# Mutating a minibinder against a DUF6668 family protein

The target was a DUF6668 family protein from Nesterenkonia, or possibly one domain of it.

Target sequence: MPWPRIPVQDHRLITVAGLHGGAGTSTVTAMLGEQALDAGTGWPVASGWVRPLPRLGVVVVARTHWAGVAAAEDFTQQWLAGELNDSRLLGLILVDDAPRLLEWQRRAVKRLVRKAPLGAHIPWVESWRVQPPDFTKPPKRLQKITRQFHQSAEEEEA

Starting binder sequence: MPLSPEERSYQRALRRQGQDARAIVRAAREAIEDGDDEFLEILAKSMERAAEELLEIIERHRQ

Folding the sequences together gives this model.
Amino acid sequence: MPWPRIPVQDHRLITVAGLHGGAGTSTVTAMLGEQALDAGTGWPVASGWVRPLPRLGVVVVARTHWAGVAAAEDFTQQWLAGELNDSRLLGLILVDDAPRLLEWQRRAVKRLVRKAPLGAHIPWVESWRVQPPDFTKPPKRLQKITRQFHQSAEEEEA
Amino acid sequence: MPLSPEERSYQRALRRQGQDARAIVRAAREAIEDGDDEFLEILAKSMERAAEELLEIIERHRQ
Repeated sequence: MPWPRIPVQDHRLITVAGLHGGAGTSTVTAMLGEQALDAGTGWPVASGWVRPLPRLGVVVVARTHWAGVAAAEDFTQQWLAGELNDSRLLGLILVDDAPRLLEWQRRAVKRLVRKAPLGAHIPWVESWRVQPPDFTKPPKRLQKITRQFHQSAEEEEA
Repeated sequence: MPLSPEERSYQRALRRQGQDARAIVRAAREAIEDGDDEFLEILAKSMERAAEELLEIIERHRQ
């Protein structure tokens, strides 16, 4: 089944898209900063009056629960087959929604992060259950993820 | 020796293409292990497109 396209007129450096509802796009967008747009669920494609339309740089997000893993498997297979070239895939971020992963989830995360140009895994953060993430002093792991995606996105020509 | 903005952009484009190619090659290795010849053929076509894009990047820089 083809991924649904969503038109995006705000052509920021990074566009964040969820592979299912509740994937964590707002959290990932906040982590990536002001140059990131939360596009919601779907595959974003540039739209608007400006020509030529840019090729958006997209980060896709999924949870590590069963449905999120299934969505990420389906997505990566379609991207690898060349079916999603209307925007540029920067990479895949998998976000935990439980404190511990089962063995099958750990294996799936290891497989999936290798099936995109960049892959990253955000483990469970207990404090996010009771307060919004504070990205003013992120852990080193999240800083590295942010830097990798910003560097990848900056390859655009002017 | 510092790189010009044009040279930095070229090097980033090459690195990006390498990341894409790496993902495709990893998937092809899995398809071989799984005996998934149909998907392997699709991935071979994706490799061909990746090679064409790489050549386009090189040609644009040469100009």

All structures and binding effects described here were computed, and however plausible they seem, none was measured.

## Design 1: Q19->N

The mutation Q19->N, in the binder's first helix, improved predicted binding. The starting design had no reliable placement on the target, whereas the mutant settled with N19 against P117, a target loop residue. Asparagine keeps the amide of glutamine but is one methylene shorter, which may have let the helix sit closer to the proline ring. This became the working design.

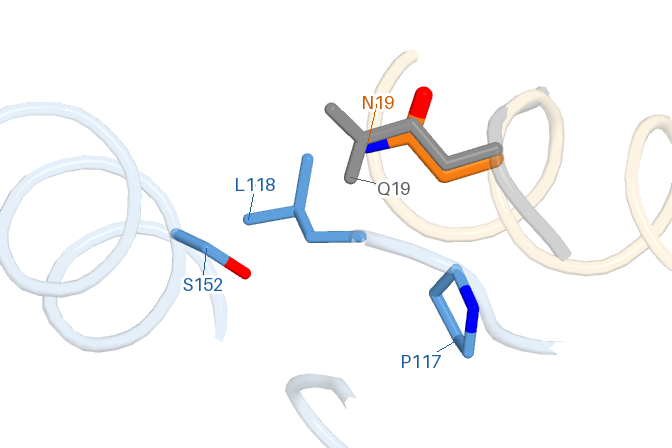
Q19->N beside target P117, L118 and S152, with the old side chain in gray, the new one in orange and target residues in blue. Here and below, any dashes link polar atoms that lie close in one sampled model; the discussion ignores those that don't recur across predictions.

## Design 2: D20->N

Changing the next binder residue, D20->N, reduced predicted binding. D20 had rested against W79 on a target helix, and with asparagine the model no longer placed the binder with any certainty. Removing the charge while keeping a polar group of similar size was evidently no help beside the indole ring, though the contacts did not show why it hurt. D20 was kept.

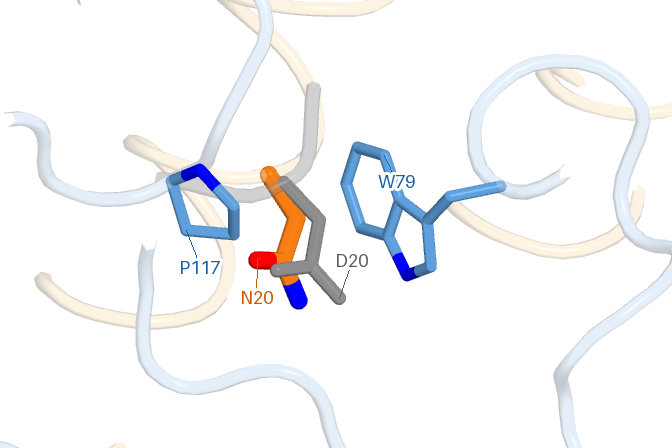
D20->N with target W79 and P117.

## Design 3: R22->E

The calculation disfavored R22->E, a charge reversal in the first helix. R22 had only grazed target P117, yet the glutamate variant had no well-defined binding mode. So light a contact did not account for the loss, and the arginine stayed.

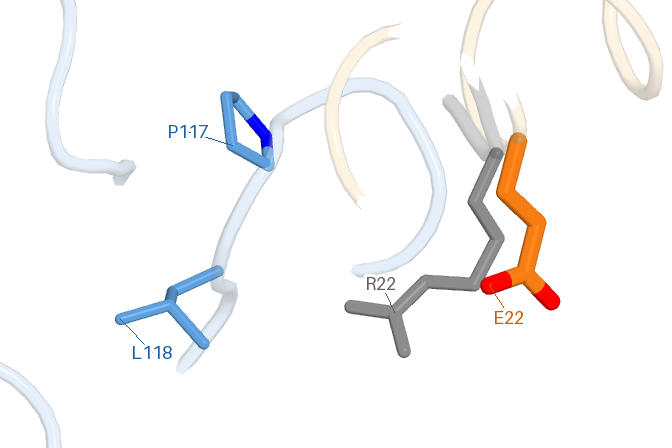
R22->E near target P117 and L118.

## Design 4: R49->Y

With R49->Y, in the binder's second helix, predicted binding was greatly reduced. R49 had brushed target A81, G82 and N85, where a helix gives way to a loop, and the mutant could not be docked convincingly. A flexible, charged side chain may have suited this rim better than a rigid ring, but the original contacts were too slight to establish that.

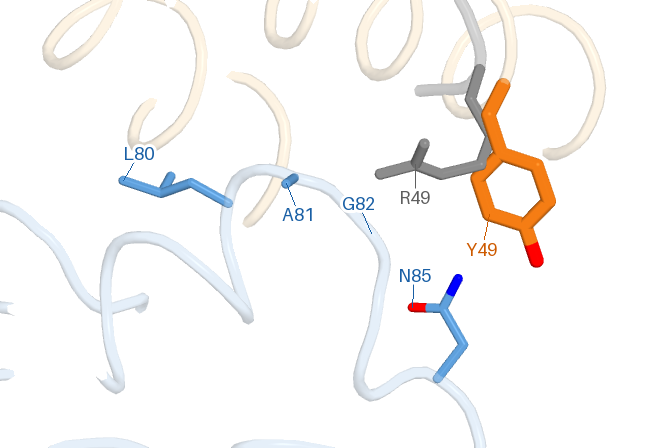
R49->Y alongside target L80, A81, G82 and N85.

## Design 5: S46->Q

S46->Q, one turn earlier in the second helix, was disfavored by the calculation. The serine had made a hydrogen bond to the backbone of target L80, and after the mutation the binder's position was uncertain. Glutamine can also donate a hydrogen bond, but it was probably too long for a site so near the target's main chain.

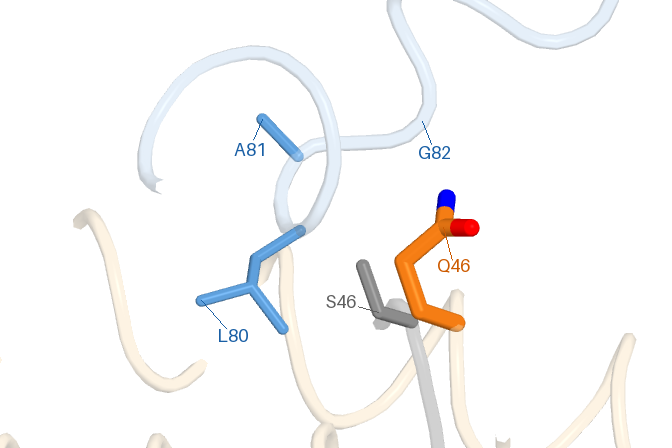
S46->Q facing target L80, A81 and G82.

## Design 6: R16->D

Predicted binding dropped sharply with R16->D in the first helix. Binder R16 had formed a salt bridge with target E156 while lying against target R88, despite their shared positive charge. The aspartate variant gave no trustworthy complex. Any relief of repulsion from R88 was apparently outweighed by losing the arginine's reach and bringing a negative charge toward the target's acidic C-terminal tail.

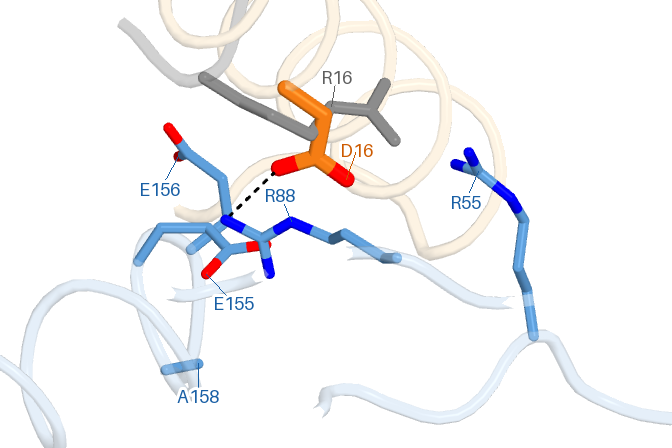
R16->D among target R55, R88, E155, E156 and A158.

## Design 7: S46->F

The calculation strongly disfavored S46->F. Phenylalanine had no way to replace the serine's hydrogen bond to the backbone of target L80, and no dependable docking emerged. The penalty exceeded that for glutamine, as one might expect if the site had room only for a small side chain.

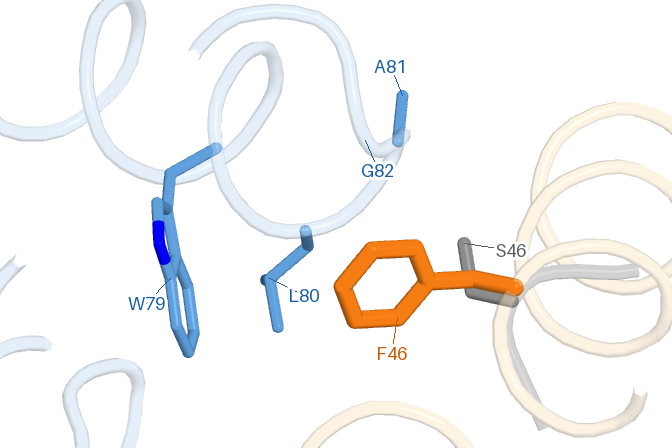
S46->F, with the variant superimposed on the earlier design's pose, near target W79, L80, A81 and G82.

## Design 8: A23->Q

A23->Q, midway along the first helix, reduced predicted binding. The alanine's methyl group had been tucked among target W79, K115 and A116, and the glutamine variant lacked a settled position. An alanine enclosed in this way often marks a point of closest approach, so a longer polar side chain would probably have pushed the surfaces apart.

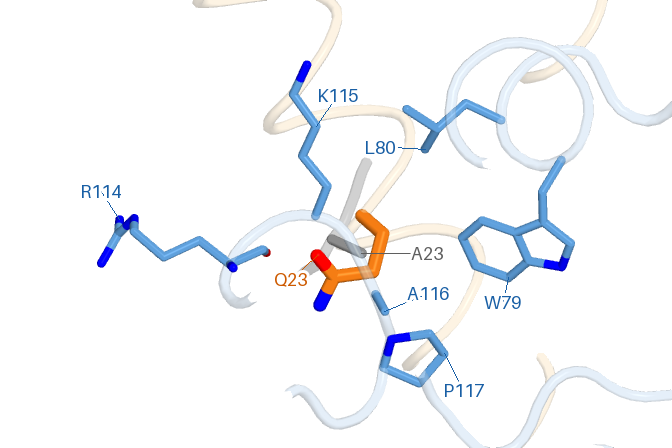
A23->Q surrounded by target W79, L80, R114, K115, A116 and P117.

## Design 9: R49->H

For R49->H, predicted binding was much reduced. The arginine's glancing contacts with target A81, G82 and N85 gave way to an unresolved binding mode, as they had with tyrosine. Both replacements exchanged a long positive side chain for a largely neutral ring. Charge, flexibility or the stability of the binder's own helix could have been responsible, and the contacts did not distinguish among them.

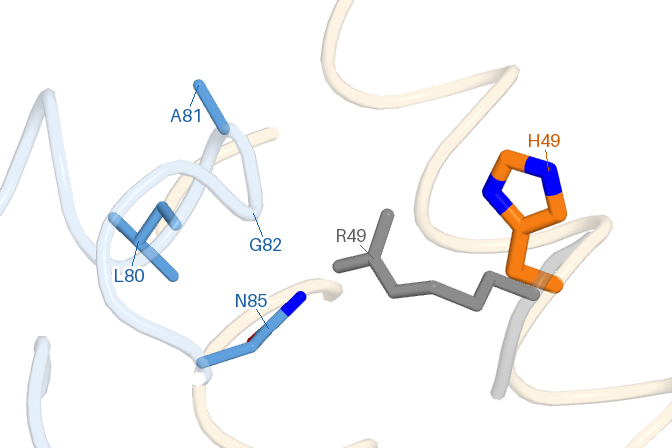
R49->H next to target L80, A81, G82 and N85.

## Design 10: R16->I

The mutation R16->I was disfavored by the calculation. Isoleucine could not form the salt bridge that R16 had made with target E156, and was probably too short to follow the arginine along target R88. The complex again became uncertain. The loss was milder than with aspartate, perhaps because a neutral side chain removed an attraction without adding a repulsion.

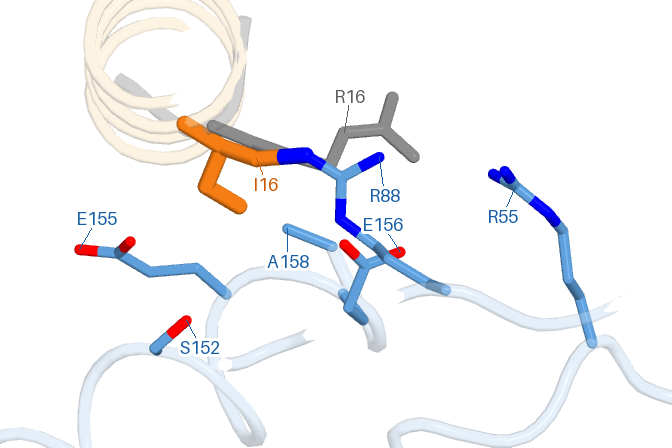
R16->I with target R55, R88, S152, E155, E156 and A158.

## Design 11: D20->M

D20->M substantially reduced predicted binding. Where the aspartate had leaned on target W79, methionine left the binder without a credible placement. Methionine often pairs well with aromatic rings, so hydrophobicity alone was evidently insufficient here. Its long side chain may not have fitted the available space.

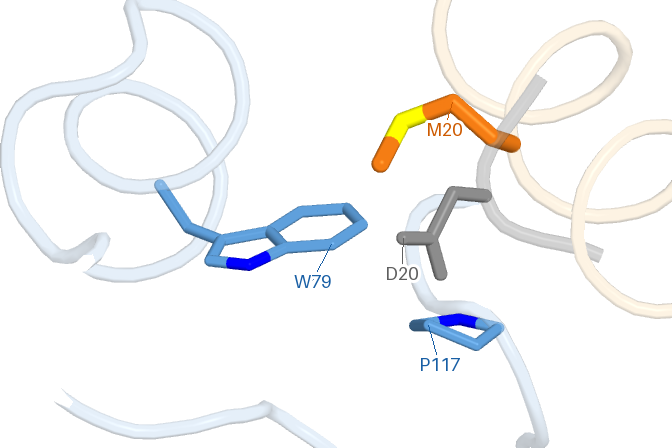
D20->M beside target W79 and P117.

## Design 12: R16->E

The calculation was strongly against R16->E. The arginine's salt bridge to target E156 and its contact with target R88 were lost along with any clear docking. Although glutamate reaches farther than aspartate, it too carried a large penalty. Both acids fared worse than isoleucine, suggesting that the target's acidic tail mattered more at this position than R88 did.

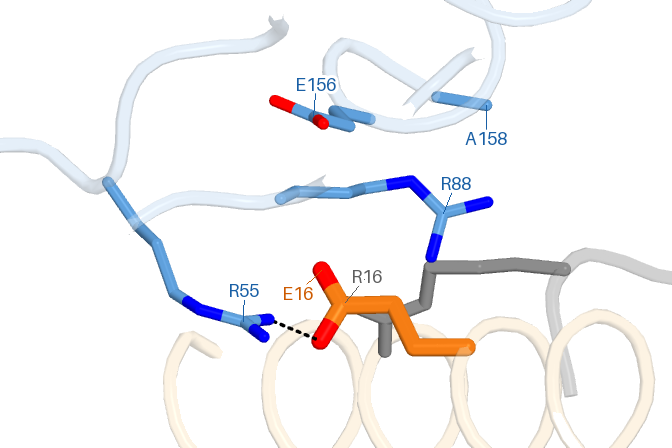
R16->E near target R55, R88, E156 and A158.

## Design 13: D20->V

With D20->V, predicted binding was greatly improved. The aspartate had contacted only target W79, while valine lay against both W79 and P117. Elsewhere, binder R16 gained contact with target S152 and a hydrogen bond to its backbone, and binder E30 lost its close contact with target R111.

Read together with asparagine and methionine, the result suggested that this position needed both a nonpolar surface and a compact shape. Valine's two methyl groups could meet the tryptophan and proline rings without demanding much room. The working design now carried Q19->N/D20->V.

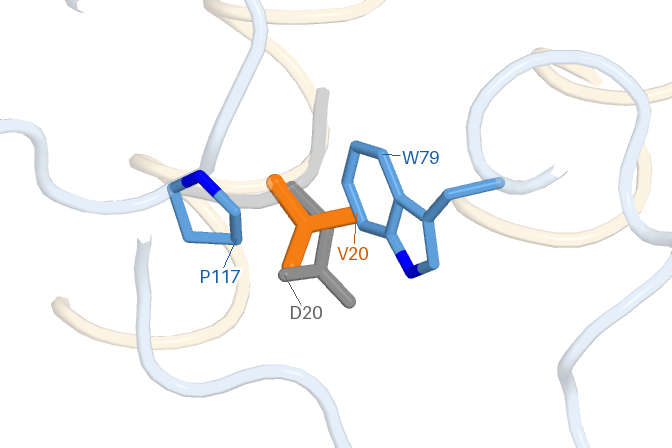
D20->V with target W79 and P117.

## Design 14: L43->R

L43->R, in the second helix, caused a large reduction in predicted binding. Binder L43 had made a hydrophobic contact with target L80, and the arginine variant could not be positioned reliably. The likely cost was the introduction of a long charged side chain where two leucines had shielded each other from water. L43 was retained.

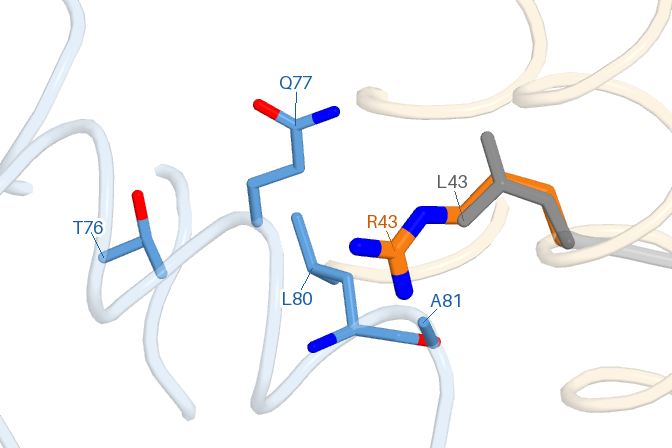
L43->R, with the variant overlaid on the earlier design's pose, near target T76, Q77, L80 and A81.

## Design 15: R26->N

The calculation favored R26->N in the first helix. Binder R26 had lain against target R114, putting two positive charges close together. Asparagine kept the contact and formed hydrogen bonds to both the side chain and the backbone of R114. Binder R12, A27 and E30 also came into close contact with target E154, K115 and R111, respectively.

Replacing a repulsion with hydrogen bonds probably let this stretch of helix seat more snugly. The mutation joined the working design, giving Q19->N/D20->V/R26->N.

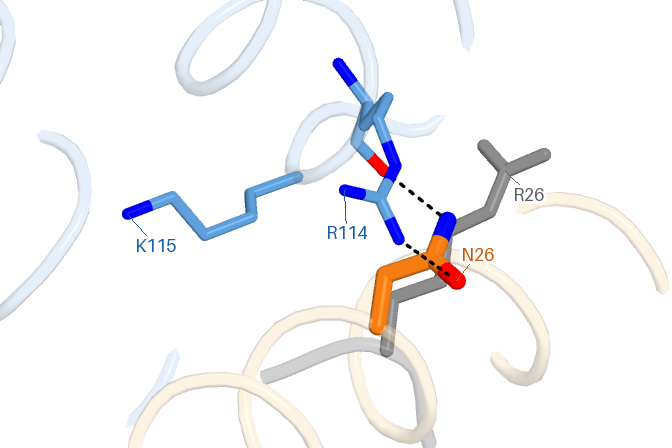
R26->N facing target R114 and K115.

## Design 16: I24->T

Predicted binding was reduced by I24->T in the first helix. Isoleucine and threonine both made only marginal contact with target L80, so the differences lay elsewhere. Binder R22 gained a hydrogen bond to the backbone of target R114, but binder R16 lost its bond to the backbone of target E154, and binder A23 came away from target W79. The smaller, more polar residue may have shifted how the helix sat, and I24 was kept.

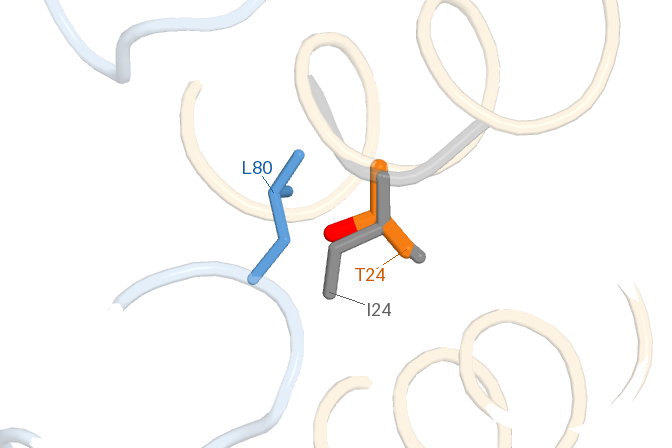
I24->T near target L80.

## Design 17: D34->E

D34->E, at the end of the first helix, left predicted binding essentially unchanged. D34 had formed a salt bridge with target R111, whereas the longer glutamate found no persistent partner on the target. The salt bridge between binder R12 and target E154 also disappeared. These ion pairs seemed to contribute little, as is common where charges are exposed to water. The working design kept D34.

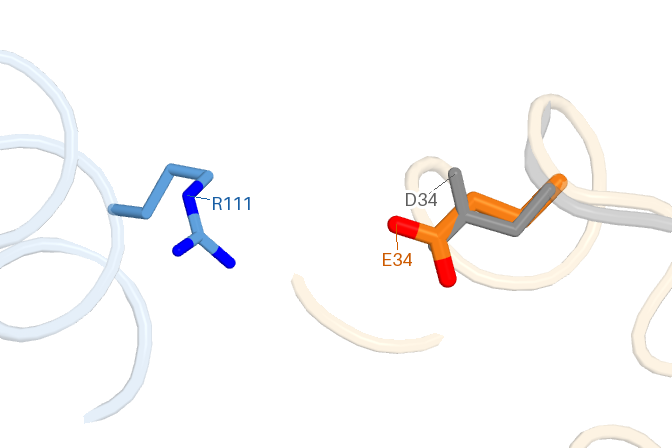
D34->E with target R111.

## The final design and what the target wants

The best design overall was Q19->N/D20->V/R26->N. Its predicted binding was greatly improved over the start, and its interface was modelled with confidence.

Final binder sequence: MPLSPEERSYQRALRRQGNVARAIVNAAREAIEDGDDEFLEILAKSMERAAEELLEIIERHRQ

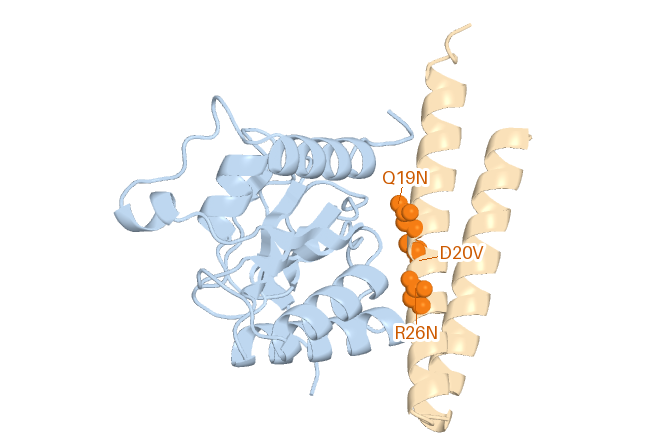
The final complex, with the target in pale blue, the binder in pale orange and the side chains that differ from the start as orange spheres.

The predictions favored a close fit of small side chains over the target's W79, L80 and K115 to P117. On the binder, that meant a short amide at position 19 against P117, a compact hydrophobe at 20 against W79 and P117, and alanine at 23. Binder A27, F39 and L43 covered target L80, with I42 against target A81, while the small hydroxyl side chain of S46 reached the L80 backbone. Of these, positions 27, 39 and 42 were never varied, so their roles rested on the model alone.

Around that center, the calculation preferred polar groups matched to the local charge. A neutral hydrogen-bonding residue at binder position 26 suited target R114. Arginine was preferred at 16, although in the final model it bonded to the backbone of target S152 and E154 and no longer paired with E156. Binder R12 paired with target E154, and binder E30 and D34 met the basic patch at target R111 and K115, though the D34 salt bridge appeared dispensable.

The predictions argued against larger side chains at binder positions 23 and 46, a polar or long one at 20, an acid at 16, and positive charge at 26 or 43. They also favored keeping R22, I24 and R49, each of which barely met the target when it was mutated and yet was costly to replace.